Designing a minibinder against a fungal cyclin-dependent kinase regulatory subunit

A tyrosine in one of the target's loops was the landmark of this site, with both helices of the starting minibinder resting against it. The target was the cyclin-dependent kinases regulatory subunit of a fungus of uncertain classification (Fungi incertae sedis), and the binder was 64 residues long. All structures and effects on binding described here were computed, and none was measured.

Target sequence: MSDYYEDYDPSNAQQRAAHEASKRRDAEIHRDKIVYSARYNDDTWEYRHVTIPRELVRYVPRDRLMTEMEWRDLGVQQSLGWEHYLVHKPEPHVLLFRREKDYQIKYPNGKPEDNERYNEATRQYR

Starting binder sequence: DDEDDEDEREVAKAAAKAFEKVVEQAEELLKKSGSASSSSRLVALLHRAYFKILEEARREARAR

Here is the predicted structure of the unmutated complex.
Amino acid sequence: MSDYYEDYDPSNAQQRAAHEASKRRDAEIHRDKIVYSARYNDDTWEYRHVTIPRELVRYVPRDRLMTEMEWRDLGVQQSLGWEHYLVHKPEPHVLLFRREKDYQIKYPNGKPEDNERYNEATRQYR
Amino acid sequence: DDEDDEDEREVAKAAAKAFEKVVEQAEELLKKSGSASSSSRLVALLHRAYFKILEEARREARAR
């Protein structure tokens, strides 16, 4: 079963490199089309929905959650602490994010581990 | 420029804007209730409401 909406083999280094290059190009072209919803909360979590344009859907894994590097490489621009936490398969272009409630109040400079993950995810753009 | 791509972006923007209003209303209801149990139920409804709003906006765009 393919891990993505297009057939490609991520264990094949040449196909993986081509996929990543195409993803970066398409993200740069289309990231201004990404739409971010209002945030909402329960007692534990803050939530947000991020809708990506059709041109980027091919880069979303079908049946697994994305790492921070992966969704930042799609062009999603949001602050520290967010995680892709749920796949809604009928609407794969709607990405579901959550973060610890009151994160920015509790951690005005971000948690150390979140900063490390952000730095790793953005290293190639610096 | 692909007109279908612009329609999809406008659908997503309309859904996000409508959802913002729904979140504001939900936050007012939570402030009045003060119940943690109400908070959890309302979040579940908000999660579903976003997809309902998006689907309705998509249907309206396709009817053109």

That tyrosine, target Tyr40, lay against binder Phe19 and Val23 from the first helix and Val43 and Leu46 from the second. Further along the second helix, binder Tyr50 and Phe51 covered a patch that included target His49, Val94 and Leu96, while binder Arg58 paired with target Glu91. The binder's acidic N-terminal end faced target Lys33, Arg54 and Glu55. Each mutant was made from the best design so far, called the reference, and compared with it.

Mutant 1. Val43Pro, in the binder's second helix, was expected to enhance affinity. Valine had packed against target Tyr40, Asn41, Asp42 and Tyr47. Proline kept these contacts apart from Asn41, and binder Ser39 gained a hydrogen bond to target Asp43. Proline often fits near the start of a helix and sits well against aromatic rings, so it may have steadied this end of the binder against the target's loop. The edit was carried forward.

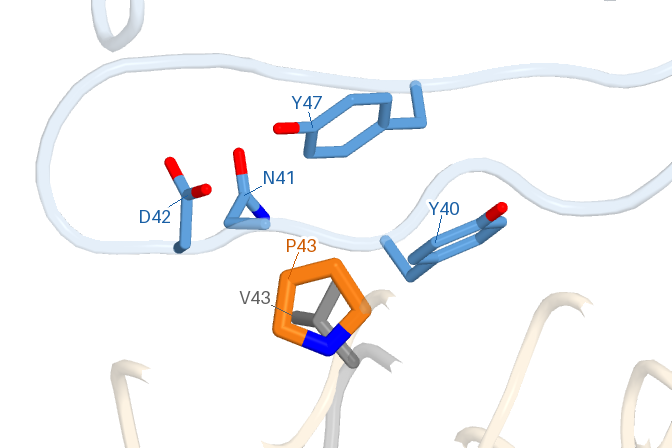
Val43Pro beside target Tyr40, Asn41, Asp42 and Tyr47, with the old side chain in gray, the new one in orange and target residues in blue. In every panel, a dashed line is a polar contact in that particular model; the description keeps to bonds found in a majority of the models.

Mutant 2. With Tyr50Phe, midway along the second helix, predicted binding was stronger. Tyrosine had touched target Ser37, His49 and Val94 and hydrogen-bonded to Thr51, whereas phenylalanine retained only the packing on His49 and Val94. Far away, binder Asp5 also lost contact with target Glu55. A buried hydroxyl must give up its water, and this one's hydrogen bond may not have repaid that cost. Phe50 joined the reference.

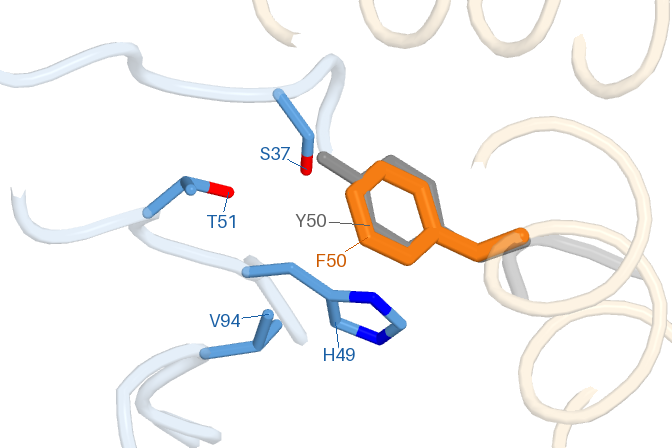
Tyr50Phe with target Ser37, His49, Thr51 and Val94.

Mutant 3. Val23Ala, in the first helix, was expected to reduce affinity sharply. Valine had rested on target Tyr40, which alanine hardly reached. Binder Pro43 also came away from Tyr40, Phe51 left target Leu96, and Asp5 switched its salt bridge from target Arg54 to Lys33. New contacts from binder Phe19 to target His49 and from binder Arg58 to target His93 did not compensate. Such scattered changes suggested that valine's bulk helped seat the whole binder, and Val23 stayed.

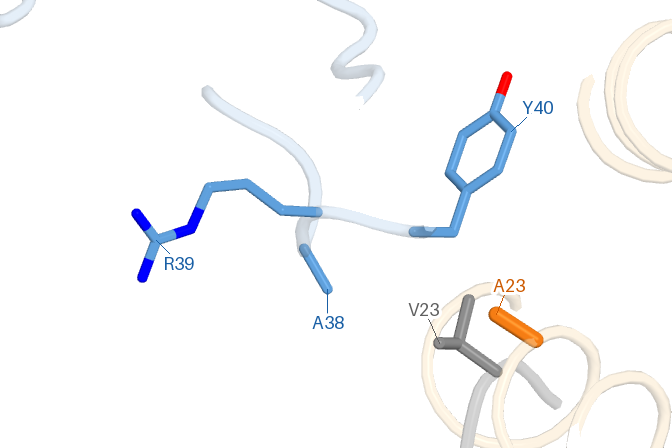
Val23Ala with target Ala38, Arg39 and Tyr40.

Mutant 4. Predicted binding was much weaker with Phe50Leu. Phenylalanine had lain against target His49 and Val94, but the mutant could not be placed reliably, so its contacts were unknown. Both tyrosine and phenylalanine had supported an interface from this second-helix position, which suggested that it needed the reach and flat face of a ring as well as hydrophobicity. Phe50 was retained.

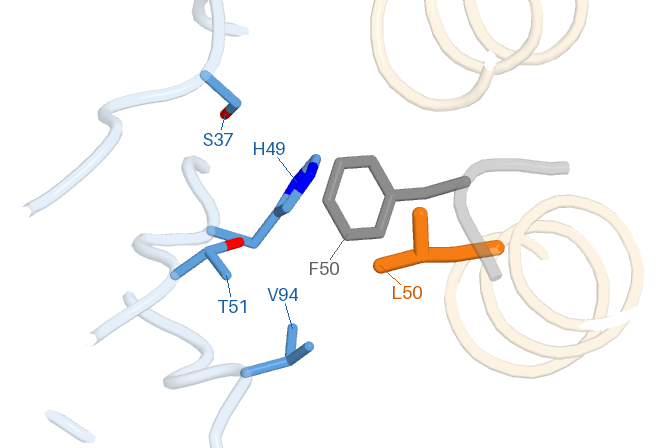
Phe50Leu with target Ser37, His49, Thr51 and Val94.

Mutant 5. Ala16Leu, in the middle of the first helix, also made predicted binding far weaker. Alanine had only grazed target Val35, Tyr36 and Ser37, and with leucine no dependable arrangement of the complex emerged. The light contact probably reflected a narrow gap, where a larger side chain would push the helix off the target. The edit was dropped.

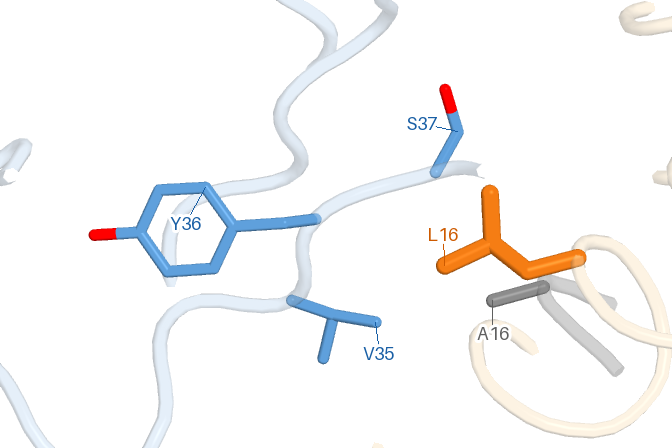
Ala16Leu with target Val35, Tyr36 and Ser37.

Mutant 6. Asp5Ala, near the start of the first helix, was expected to enhance affinity. Aspartate had formed a salt bridge with target Arg54 but also sat near the like charge of target Glu55. Alanine simply packed against Arg54. Removing the repulsion may have been worth more than an exposed salt bridge, and alanine's preference for helices could have helped too. Ala5 entered the reference.

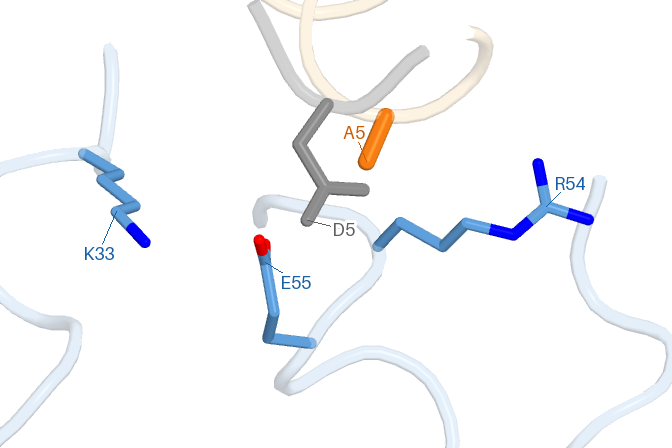
Asp5Ala with target Lys33, Arg54 and Glu55.

Mutant 7. Glu8Tyr, about one turn further along, gave weaker predicted binding. Glutamate had both packed against target Arg54 and formed a salt bridge with it. Tyrosine touched target Pro53, Arg54 and His93, and hydrogen-bonded to His93 and the backbone of Ile52. These wider contacts apparently could not replace the charge pairing, perhaps because Arg54 had already lost its partner at binder position 5. Glu8 was kept.

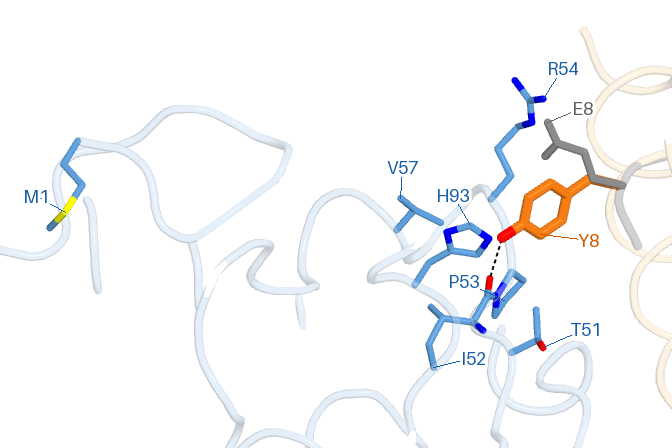
Glu8Tyr with nearby target residues, including Ile52, Pro53, Arg54 and His93.

Mutant 8. Predicted binding was stronger with Arg9Leu, also in the first helix. Arginine had lain against target Lys33, bringing positive charges together. Leucine kept the packing without the charge. It probably suited the hydrocarbon stem of the lysine while relieving the repulsion, and the edit was carried forward.

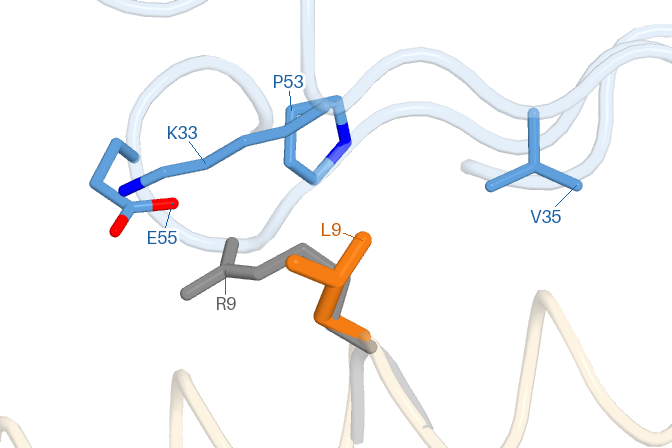
Arg9Leu with target Lys33, Val35, Pro53 and Glu55.

Mutant 9. Glu27Tyr, late in the first helix, left predicted affinity essentially unchanged. Glutamate had merely brushed target Arg39. Tyrosine packed on target Tyr40 and formed hydrogen bonds with Asn41, including its backbone. The contacts did not explain the lack of gain, although hydrogen bonds at an exposed rim may do little more than replace those to water. The reference kept Glu27.

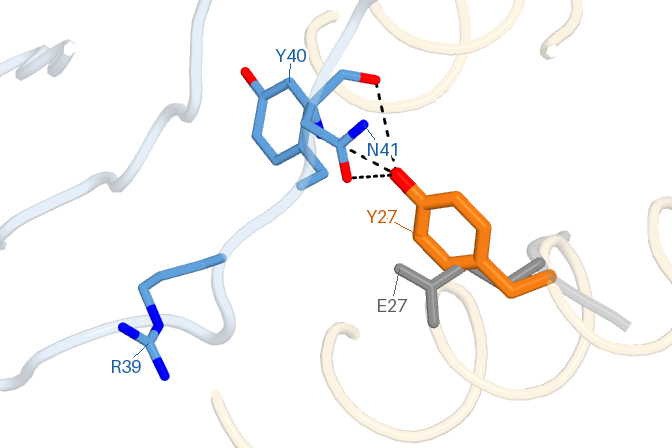
Glu27Tyr with target Arg39, Tyr40 and Asn41.

Mutant 10. Phe51Met, in the second helix, was expected to reduce affinity greatly. Phenylalanine had spanned target His88, Glu91, Val94 and Leu96, and methionine reached all of these except Leu96. A slender, flexible chain probably could not fill this patch as a rigid ring did. Phe51 remained.

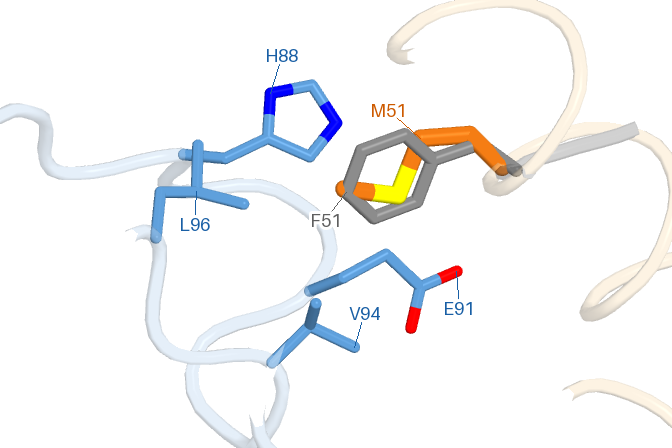
Phe51Met with target His88, Glu91, Val94 and Leu96.

Mutant 11. Leu54Lys, further along the second helix, made little difference to predicted binding. Leucine had been in marginal contact with target Glu91 and Val94. Lysine formed a salt bridge with Glu91 and packed on Val94, but binder Glu8 lost its salt bridge with target Arg54. The gain and loss may have cancelled, and Glu91 already had a partner in binder Arg58. The edit was not adopted.

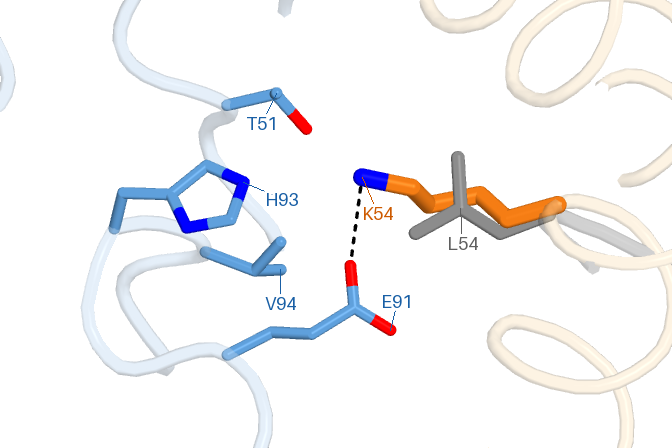
Leu54Lys with target Thr51, Glu91, His93 and Val94.

Mutant 12. Ala5Trp weakened predicted binding. Where alanine had touched only target Arg54, tryptophan spread from the first helix across target Lys33, Pro53, Arg54 and Glu55. Covering these mostly charged residues with a large ring may have cost them favorable contact with water. Alanine had now outperformed both an acidic and a bulky side chain here, and it stayed.

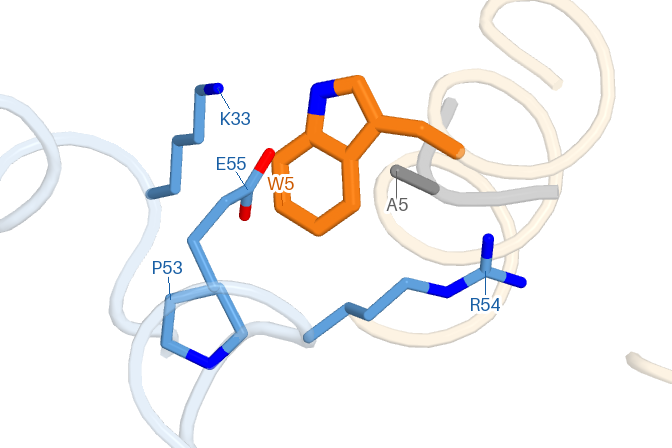
Ala5Trp with target Lys33, Pro53, Arg54 and Glu55.

Mutant 13. Together, Asp1Ser/Asp4Glu/Asp7Lys were expected to enhance affinity. Ser1, in the N-terminal loop, came faintly into contact with target Arg54, whereas Asp1 had had no lasting partner. In the first helix, position 4 skimmed Arg54 both before and after, and position 7 made no consistent contact in either form. The contacts therefore explained little. Less crowded negative charge or a steadier helix could have contributed, but no single edit could be credited. All three were carried forward.

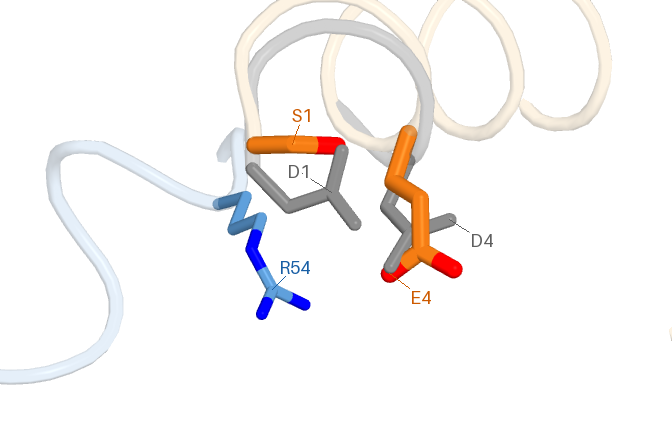
Asp4Glu and Asp1Ser with target Arg54.

Mutant 14. With Glu8Asp/Leu54Val/Arg58Ile, spread over both helices, predicted binding was far weaker. In the reference, Glu8 had paired with target Arg54, Leu54 had sat at the edge of target Glu91 and Val94, and Arg58 had paired with Glu91. The mutant gave no trustworthy model of the complex. The edits shortened one salt-bridging side chain, removed the charge of another and introduced β-branched residues that suit helices less well. Their separate effects could not be told apart, and none was kept.

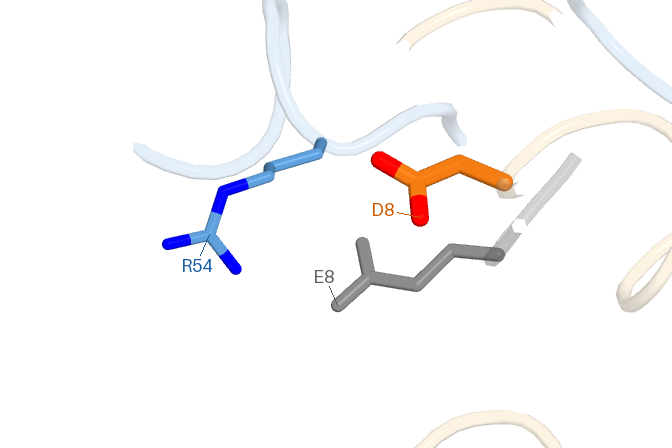
Glu8Asp with target Arg54, shown with the mutant laid onto the earlier design's pose.

Mutant 15. Glu27Tyr, now made on the updated reference, again left predicted affinity about the same. As before, a slight contact with target Arg39 gave way to packing on Tyr40 and hydrogen bonds with Asn41. Binder Glu55 also no longer lay near the like charge of target Glu91. The repeat supported the view that extra contacts from this position added little, and Glu27 stayed.

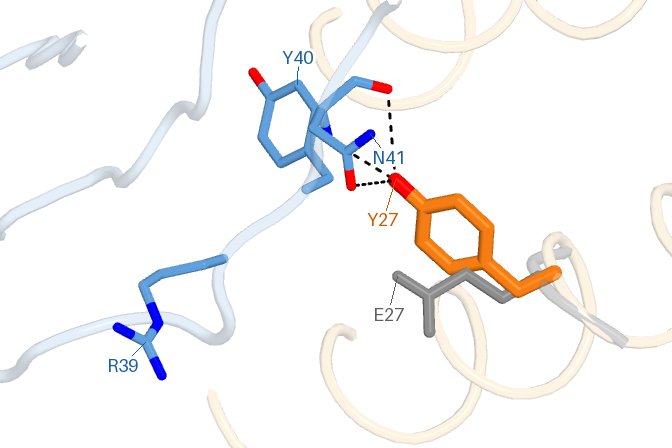
Glu27Tyr with target Arg39, Tyr40 and Asn41.

Mutant 16. Ile53Leu, in the second helix, was neutral for predicted binding. Neither side chain made lasting contact with the target, consistent with a conservative exchange away from the interface. Binder Glu55 again moved away from target Glu91, with no evident benefit. Ile53 was retained.

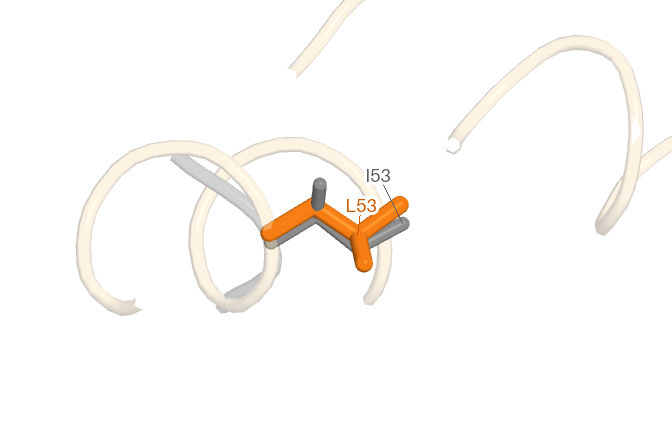
Ile53Leu, with no target residue close enough to be drawn.

Mutant 17. Predicted binding held steady with Asp2Glu, at the start of the first helix. The edit preserved the charge, and neither residue engaged the target consistently. The close approach of binder Glu55 to target Glu91 disappeared here too, which suggested that this repulsion was easily relieved and mattered little. The edit was not taken up.

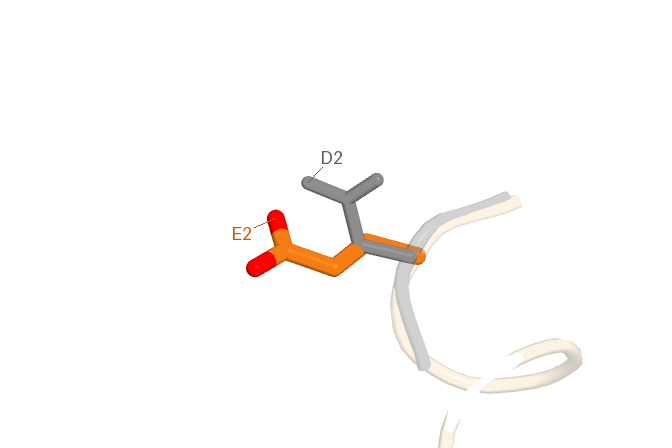
Asp2Glu, with no target residue close enough to be drawn.

Mutant 18. Glu56Lys, in the second helix, was not expected to alter affinity appreciably. Neither glutamate nor lysine had a stable partner on the target, which probably explained why even a charge reversal was tolerated. The reference was left as it was.

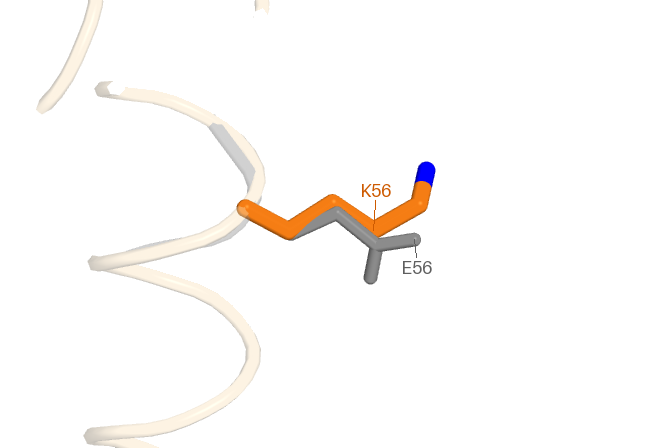
Glu56Lys, with no target residue close enough to be drawn.

The best design overall was mutant 13, which carried Asp1Ser/Asp4Glu/Asp5Ala/Asp7Lys/Arg9Leu/Val43Pro/Tyr50Phe. Its interface was modelled with confidence, and its predicted binding was much stronger than that of the starting binder.

Final binder sequence: SDEEAEKELEVAKAAAKAFEKVVEQAEELLKKSGSASSSSRLPALLHRAFFKILEEARREARAR

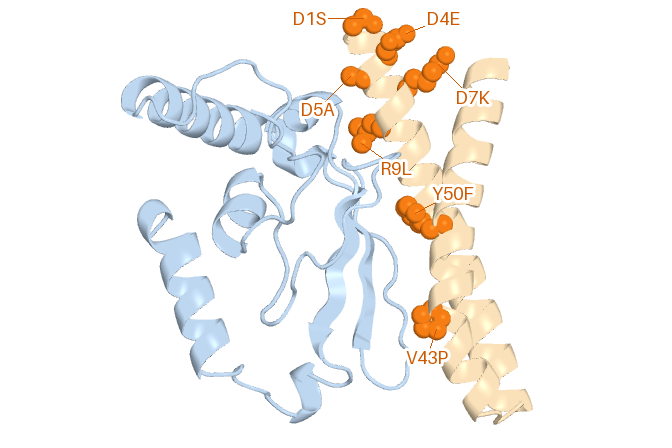
The whole final complex, with the target in pale blue, the binder in pale orange and the side chains that differ from the start as orange spheres.

The predictions favored a closely fitted nonpolar core. They called for phenylalanine at binder position 50, against target His49 and Val94, and at position 51, against target His88, Glu91, Val94 and Leu96. Around target Tyr40, they preferred Pro43, alongside the untested binder Phe19 and Leu46. They also favored the bulk of valine at position 23, which leaned on target Ala38 in the final model, and the small size of alanine at position 16.

At the charged edge, the predictions favored alanine at binder position 5, leucine at position 9 against target Lys33, and glutamate at position 8 paired with target Arg54. Binder Arg58 kept its salt bridge with target Glu91, although its contribution was never isolated, and a less acidic N-terminal end was favored as a group of edits. The predictions argued against replacing the rings at positions 50 and 51 with flexible chains, shrinking position 23, enlarging position 16, putting large aromatics at positions 5 or 8, and placing like charges beside target Lys33 or Glu55. Added contacts alone were a poor guide, since several mutants gained them without any improvement in predicted binding.